Client: The target is a hemerythrin-like domain-containing protein from Acidobacteriota.

Target sequence: MTHLSTIHEQLENDHRELDVLVDETMAAIEAGDAVETFAKLDFFWARLGIHIRAEHLRLFPVVREVAKKTPELENIPEILGVLREDHDYFMTELARAIKAMRLVFTFGNEAETFANVRGLLQGVVERLKVHNDIEESQIYTLTGPDFLEPAAAEALLSSVRAELDRYPNRFRDTAT

Starting minibinder: MSKFSLLSKKEKKKLKKILKRAIKRLKKWIEEAEKEFDGDFDGFFLESMKTQYEEALEEYEALQ

Predicted starting complex, target first:
């Protein structure tokens, strides 16, 4: 397992875990398994939502303060605005995909519905790739020692972990 | 036509289990978000959570 001792490592690893969930969801769509696709979409939506919540509630306020006191980072508030718009897009499109799968339960399995869900998810995946690259290269790096005192970075890491643990692997491992 | 009539008994049982988990999770998250009452994120995400919670409850009841 990767040692996750920094905010950058923790959140980048969560991006990689989300990538795995996307692959599993695409496999369920390819299999034409409506109930499994619904389950995977719901889990991905929830995990992405908790990831975004950790960023909005814990990470982004700290990054804004770093940018306020650092003249070279005057563009960061605008970047955070774009990232928040991306977050709204992802959560909206995934909710639409989940709703579409619910309609299959009412009207039956239709290839057109799976194609629509695949298209919505593919749009999310394409935009998420660019989005995650921006976060990993321009935002997560601002939590390093050039910008945060060790105690502040440790406190932030602890708070980010606490948010991510609100939808833990425990739920996946122990729920039946 | 009745709701879920095209799903097998096995599929209905699996769906009921998935919905029960989703309902429990959404209820907890809605309560947590309402307790905090802050952040631009919680406004939109909270409404999405409530909508999915209500829909999941209806579907779960229909499977009973």
């Amino acid at each position: 397992m990767t040692h996750l001792s920094t905010i950058h490592e923790q959140l980048e690893n969560d991006h990689r875990e989300l990538d795995v969930l996307v692959d599993e969801t695409m496999a369920a769509i390819e299999a034409g398994d409506a109930v499994e696709t619904f389950a995977k979409l719901d889990f991905f939506w929830a995990r992405l939502g908790i990831h975004i919540r950790a960023e909005h509630l814990r990470l982004f306020p700290v990054v804004r303060e770093v940018a306020k006191k650092t003249p070279e980072l005057e563009n960061i508030p605008e970047i955070l605005g774009v990232l928040r718009e991306d977050h709204d897009y992802f959560m909206t499109e995934l909710a639409r995909a989940i709703k579409a799968m619910r309609l299959v339960f009412t009207f039956g399995n239709e290839a057109e519905t799976f194609a629509n869900v695949r298209g919505l998810l593919q749009g999310v995946v394409e935009r998420l790739k660019v989005h995650n690259d921006i976060e990993e290269s321009q935002i997560y790096t601002l939590t390093g020692p050039d910008f945060l005192e060790p105690a502040a970075a440790e406190a932030l890491l602890s708070s980010v972990r606490a948010e991510l643990d609100r939808y833990p692997n425990r739920f996946r491992d122990t729920a039946t | 036509m009745s709701k879920f009539s095209l799903l097998s008994k096995k599929e209905k049982k699996k769906l009921k289990k998935i919905l029960k988990r989703a309902i429990k999770r959404l209820k907890k998250w809605i309560e947590e978000a309402e307790k905090e009452f802050d952040g631009d994120f919680d406004g939109f995400f909270l409404e999405s959570m409530k909508t999915q919670y209500e829909e999941a409850l209806e579907e779960y009841e229909a499977l009973q």

Consultant: All structures and binding outcomes here are computed, and none is backed by experiment.

Client: The first trial puts L26Y and D38E into the binder. L26 rests on target W45, and D38 grazes target L57. What happens?

Consultant: The design is predicted to bind worse, so the starting sequence remains the parent. Y26 keeps W45 and hydrogen-bonds to target D42, but E38 has no steady partner, and binder D40 loses its salt bridge to target R84. That loss may outweigh the new bond.

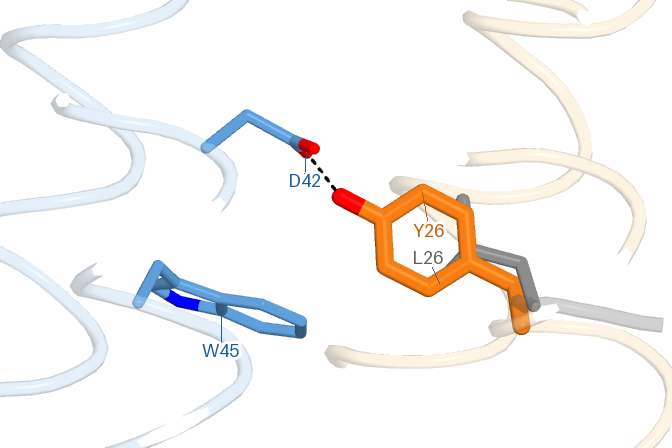
L26Y is shown with target D42 and W45, with the old side chain gray, the new one orange and target residues blue. Only one of the repeated predictions is pictured each time, with dashes for its possible hydrogen bonds; a bond that most other predictions lack is treated as absent in the text.

Client: What about F4I with D42Y? Binder F4 lies against target F105, and binder D42 pairs with target R53.

Consultant: The modelled interaction gets weaker. I4 keeps F105 and adds a backbone hydrogen bond, while Y42 trades the salt bridge for contact with target L57, perhaps a poor exchange.

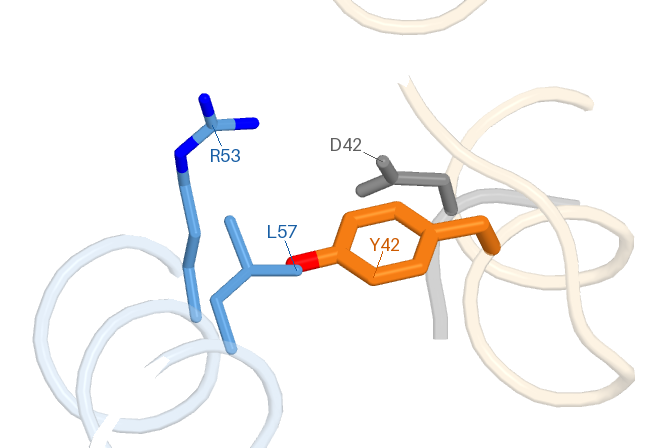
D42Y is shown with target R53 and L57.

Client: And F41Y with T51E? F41, in the binder's connecting loop, touches target I52, R53 and H56; T51 has no lasting contact.

Consultant: This is predicted to bind better and becomes the parent. Y41 keeps the ring contacts, adds target L57 and hydrogen-bonds to the backbone of target G49. E51 pairs with target K99. Either new polar link could offset the salt bridges that binder E36 loses.

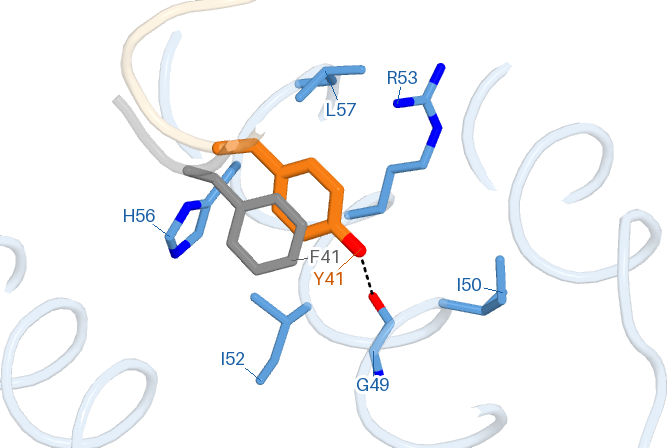
F41Y is shown with target G49, I52, R53, H56 and L57.

Client: Next come L7R and D40E. L7 touches target F105, while D40 hydrogen-bonds to target H56 and R84 through backbone atoms and forms a salt bridge with R84.

Consultant: The pair is computed to be unfavorable. R7 keeps F105 and pairs with target E110, but E40 loses steady contact and binder Y41 loses its hydrogen bond. The longer acid may not fit this loop.

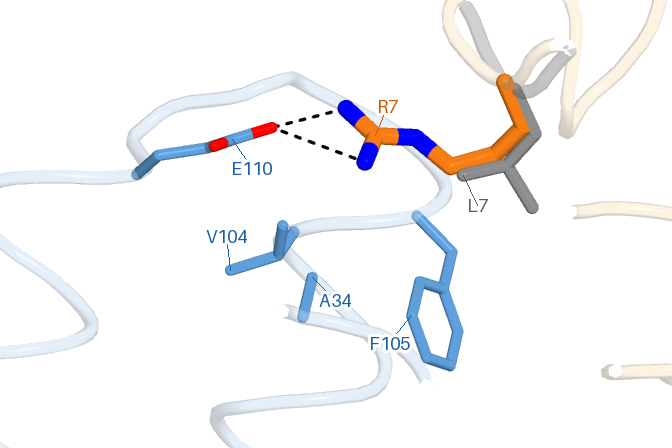
L7R is shown with target A34, V104, F105 and E110.

Client: How do L15I and E51D fare? L15 sits against target F38 and F105, and E51 pairs with target K99.

Consultant: The design is predicted to bind much worse. I15 swaps F38 for target V35, D51 makes no steady contact, and binder D40 loses its R84 bridge. Conservative substitutions still change shape and reach, which may matter here.

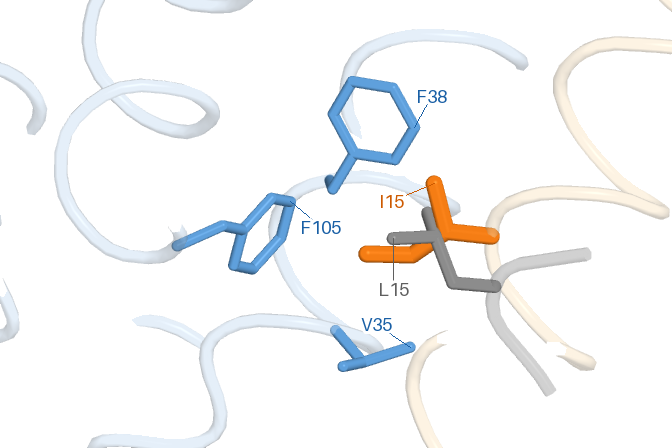
L15I is shown with target V35, F38 and F105.

Client: What of D40L with S48Y? D40 holds target H56 and R84, and S48 brushes target W45 and A95.

Consultant: Together they are predicted to be harmful. L40 still meets R84 but cannot form a salt bridge, and Y48 only skims target W45 and T92, apparently too little compensation.

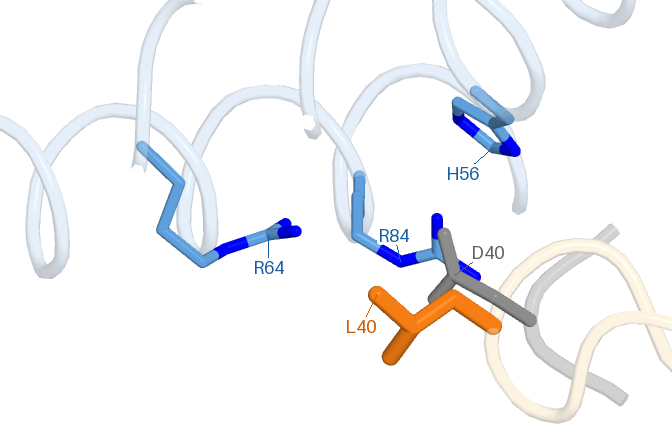
D40L is shown with target H56, R64 and R84.

Client: Suppose D40L comes with E59F instead, replacing the acids that pair with target R84 and R102, respectively?

Consultant: Predicted binding is weaker. F59 lies against target F38, R102 and F105, but L40 only grazes target L57. The added nonpolar contact seems not to repay the lost charge pairs.

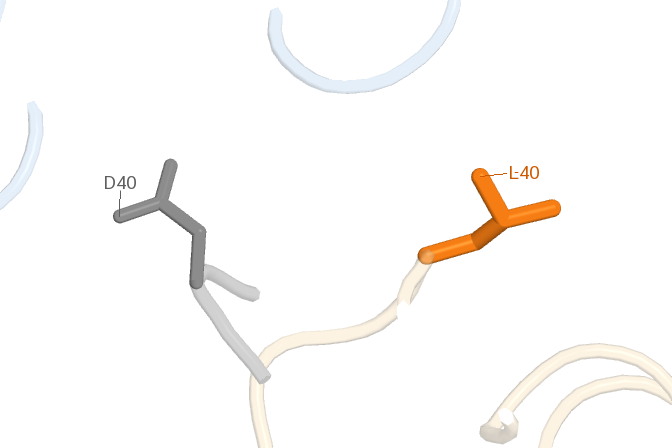
D40L is shown with the old binder laid onto the new pose and no target residue close enough to draw.

Client: And R21K with Q52K? R21 has no steady partner; Q52 touches target W45 and hydrogen-bonds to target R102.

Consultant: The modelled interaction gets much weaker. K21 also lacks a partner. K52 keeps W45 but replaces the hydrogen bond with a positive charge near R102, so repulsion is a likely contributor.

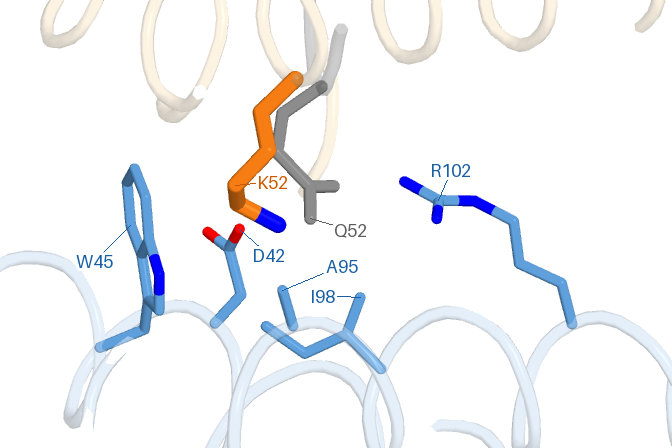
Q52K is shown with target D42, W45, A95, I98 and R102.

Client: What if R21K accompanies S48W? R21 is free of the target, and S48 lightly meets target W45 and A95.

Consultant: That is computed to be strongly unfavorable. W48 settles on target T92 and A95, while binder D40 and Y41 lose their hydrogen bonds to target H56 and G49. The bulky ring may displace the loop, though R21K cannot be ruled out.

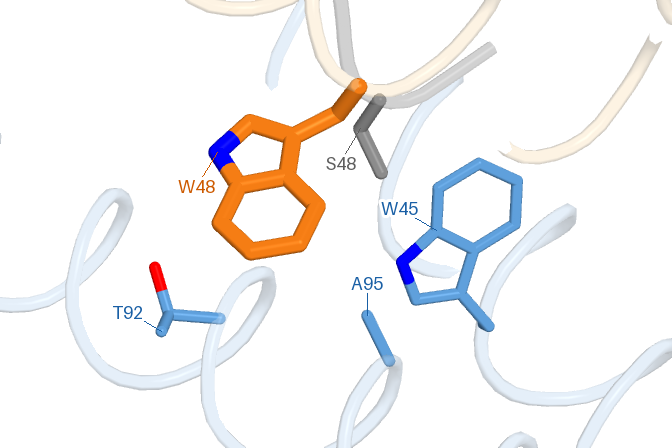
S48W is shown with target W45, T92 and A95.

Client: Now F45M and M49F, in the binder's second helix. F45 contacts target W45, G49 and M91; M49 just reaches W45.

Consultant: The swap is predicted to be helpful and gives the new parent. M45 keeps W45 and M91, F49 rests against W45, and binder Y41 now packs against G49. Moving the ring one helical turn may fit this nonpolar surface better.

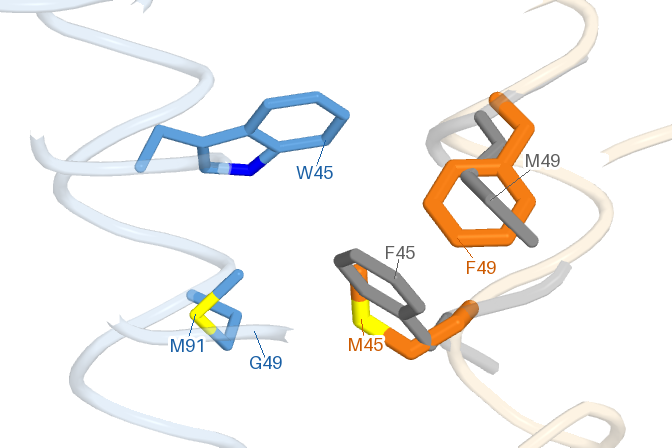
F45M and M49F are shown with target W45, G49 and M91.

Client: How about D38I and D40W? D38 now leans on target L57, and D40 binds target H56 and R84.

Consultant: This design is predicted to bind worse. I38 hardly reaches L57. W40 covers target G49, I52, R53 and H56, but the salt bridge goes and binder Y41 loses G49. The two rings may compete for one site.

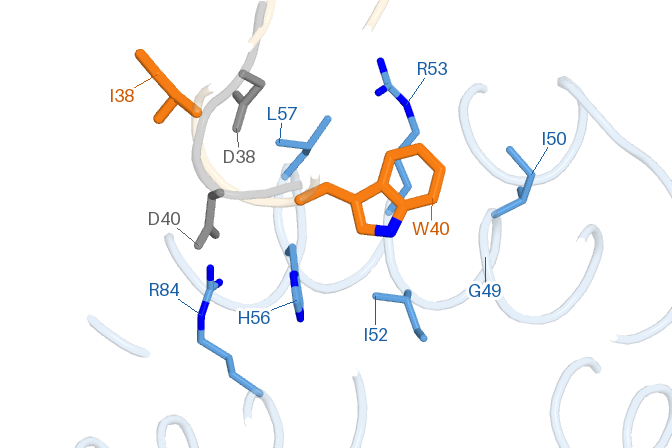
D40W and D38I are shown with target G49, I52, R53, H56, L57 and R84.

Client: And D38E with E51V, where the old residues meet target L57 and K99, respectively?

Consultant: The computed effect is very unfavorable. E38 only brushes L57, V51 loses the salt bridge, and binder Y41, F44 and M45 each shed a contact. The lost charge pair or a shifted loop could be responsible.

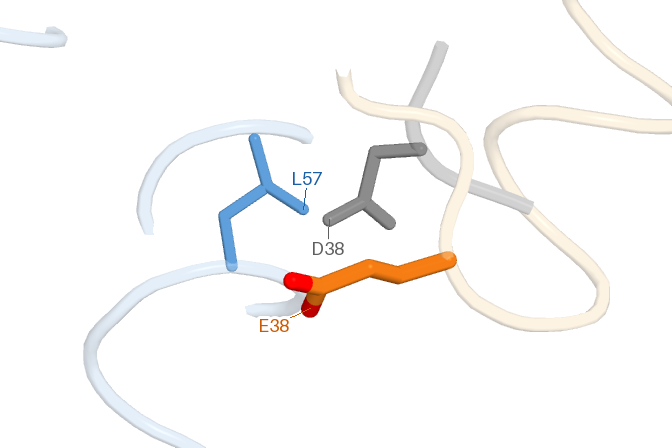
D38E is shown with target L57.

Client: What do F44L and A56L do? F44 lies on target H56, D88 and M91; A56 grazes target R102.

Consultant: Predicted binding becomes far weaker. L44 retains only a faint touch on D88, while L56 reaches target F38 and R102. Lost packing or crowding by L56 might explain it, but the trial cannot separate them.

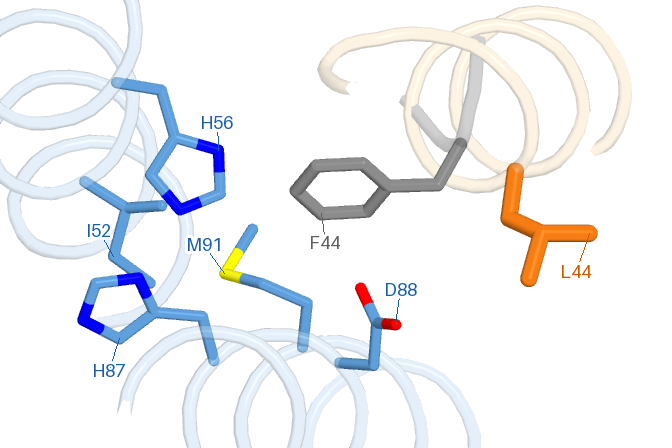
F44L is shown with target I52, H56, H87, D88 and M91.

Client: Then E11L with A56Q? E11 rests on target V35, and A56 is just in reach of target R102.

Consultant: They are predicted to be very harmful. L11 loosens from V35, and Q56 only skims target F38, D42, I98 and R102. Both enlargements of binder A56 accompany large setbacks, suggesting limited room.

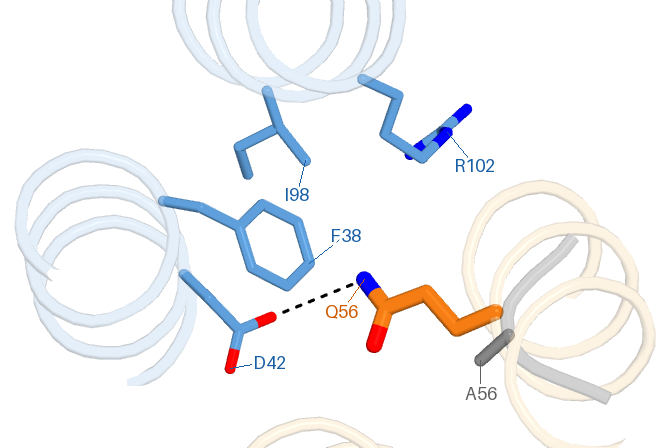
A56Q is shown with target F38, D42, I98 and R102.

Client: What about E11R and F44K? E11 touches target V35, and F44 touches target H56, D88 and M91.

Consultant: The modelled interaction gets far weaker. R11 brushes target A34 and V35, and K44 pairs with D88, but the binder shifts its pose. A charge may be a poor replacement for nonpolar packing there.

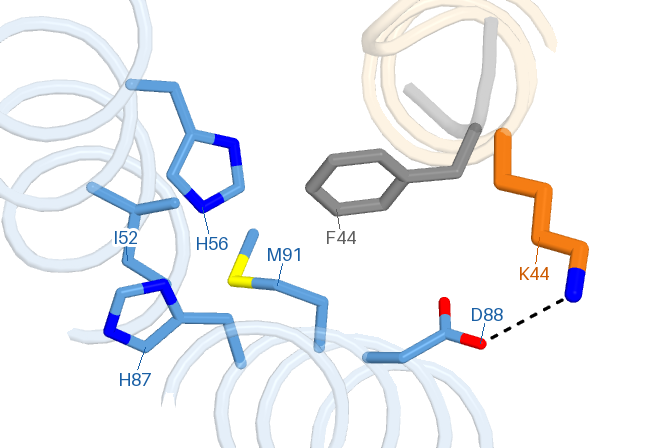
F44K is shown with target I52, H56, H87, D88 and M91.

Client: And K14V with D40T? K14 touches target V35 and pairs with target E36; D40 holds target H56 and R84.

Consultant: The result is predicted to bind much worse. V14 keeps only V35, and T40 has no steady contact. Removing both salt bridges probably costs more than new ones elsewhere return.

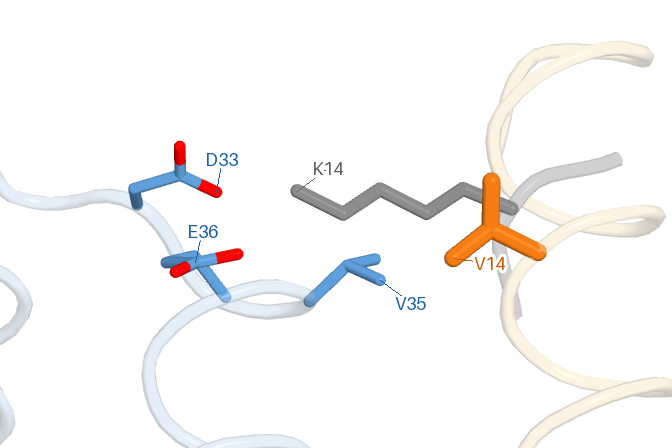
K14V is shown with target D33, V35 and E36.

Client: How do L6A and A22K fare? L6 contacts target G108, and A22 barely meets target D42.

Consultant: The pair is computed to be favorable and becomes the parent. K22 forms a salt bridge with D42. A6 makes a backbone hydrogen bond with target F105 and touches F107, while binder M1 and K3 engage target T106. The smaller side chain may let the binder's tail lie closer, though either substitution could supply the gain.

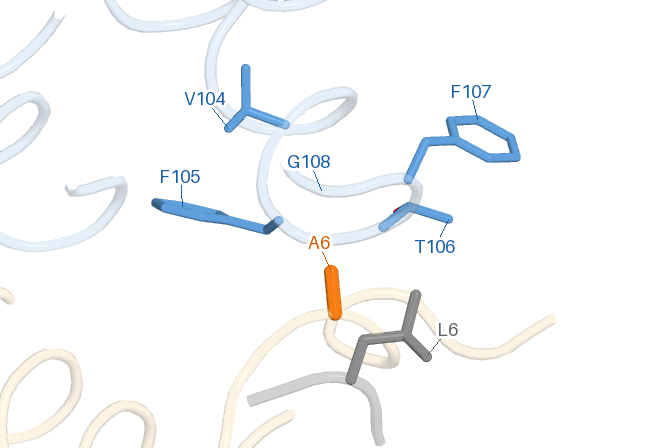
L6A is shown with target V104, F105, T106, F107 and G108.

Client: What about F44I with E55Q? F44 now touches target H56, H87 and D88; E55 contacts target K99 and R102, with a salt bridge to K99.

Consultant: They are predicted to be harmless, with binding about level, so the parent stays. I44 keeps only D88, and Q55 keeps its contacts apart from the salt bridge. The contacts don't explain this tolerance, but neither the ring nor that charge appears essential here.

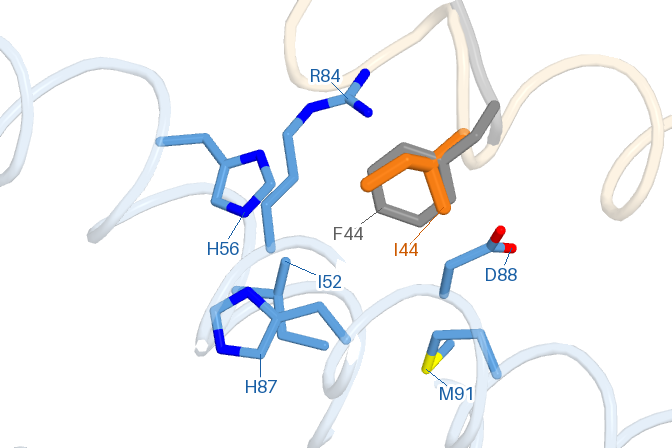
F44I is shown with target I52, H56, R84, H87, D88 and M91.

Client: Which design is best overall?

Consultant: The one carrying L6A, A22K, F41Y, F45M, M49F and T51E. It is predicted to bind far better than the start, with a confidently modelled interface.

Final sequence: MSKFSALSKKEKKKLKKILKRKIKRLKKWIEEAEKEFDGDYDGFMLESFKEQYEEALEEYEALQ

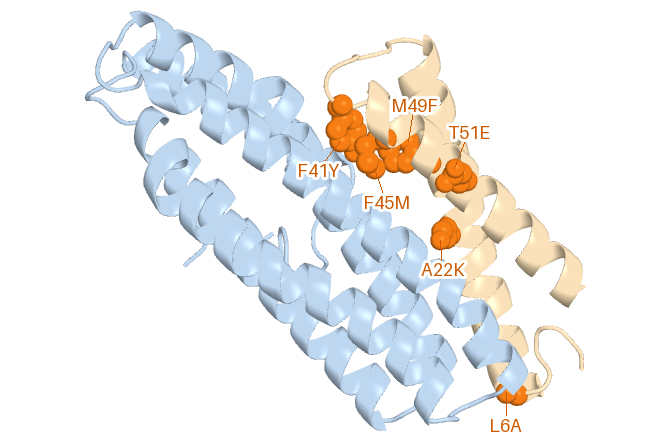
The final complex is shown with the target pale blue, the binder pale orange and side chains that differ from the start as orange spheres.

Client: So what does this target want from a binder?

Consultant: The predictions favor nonpolar packing flanked by complementary charges, though paired substitutions leave individual credit uncertain. Binder F4, L7, L15, I18 and L19 cover the patch around target V35, F38 and F105, with small A6 beside the target backbone. L26 and F49 meet target W45, W29 meets I50, and M45 meets M91. Y41 offers a ring for target I52 and R53 and a hydroxyl for G49, while position 44 can be phenylalanine or, apparently, isoleucine.

For charges, they favor binder K14 facing target E36, K22 and R25 facing target D42, D40 facing R84, and E59 facing R102. Glutamate is also preferred at binder 51, although its K99 bridge is absent from the final model. They argue against replacing binder D40, enlarging S48 or A56, putting lysine at 44, or bringing positive charge near target R102.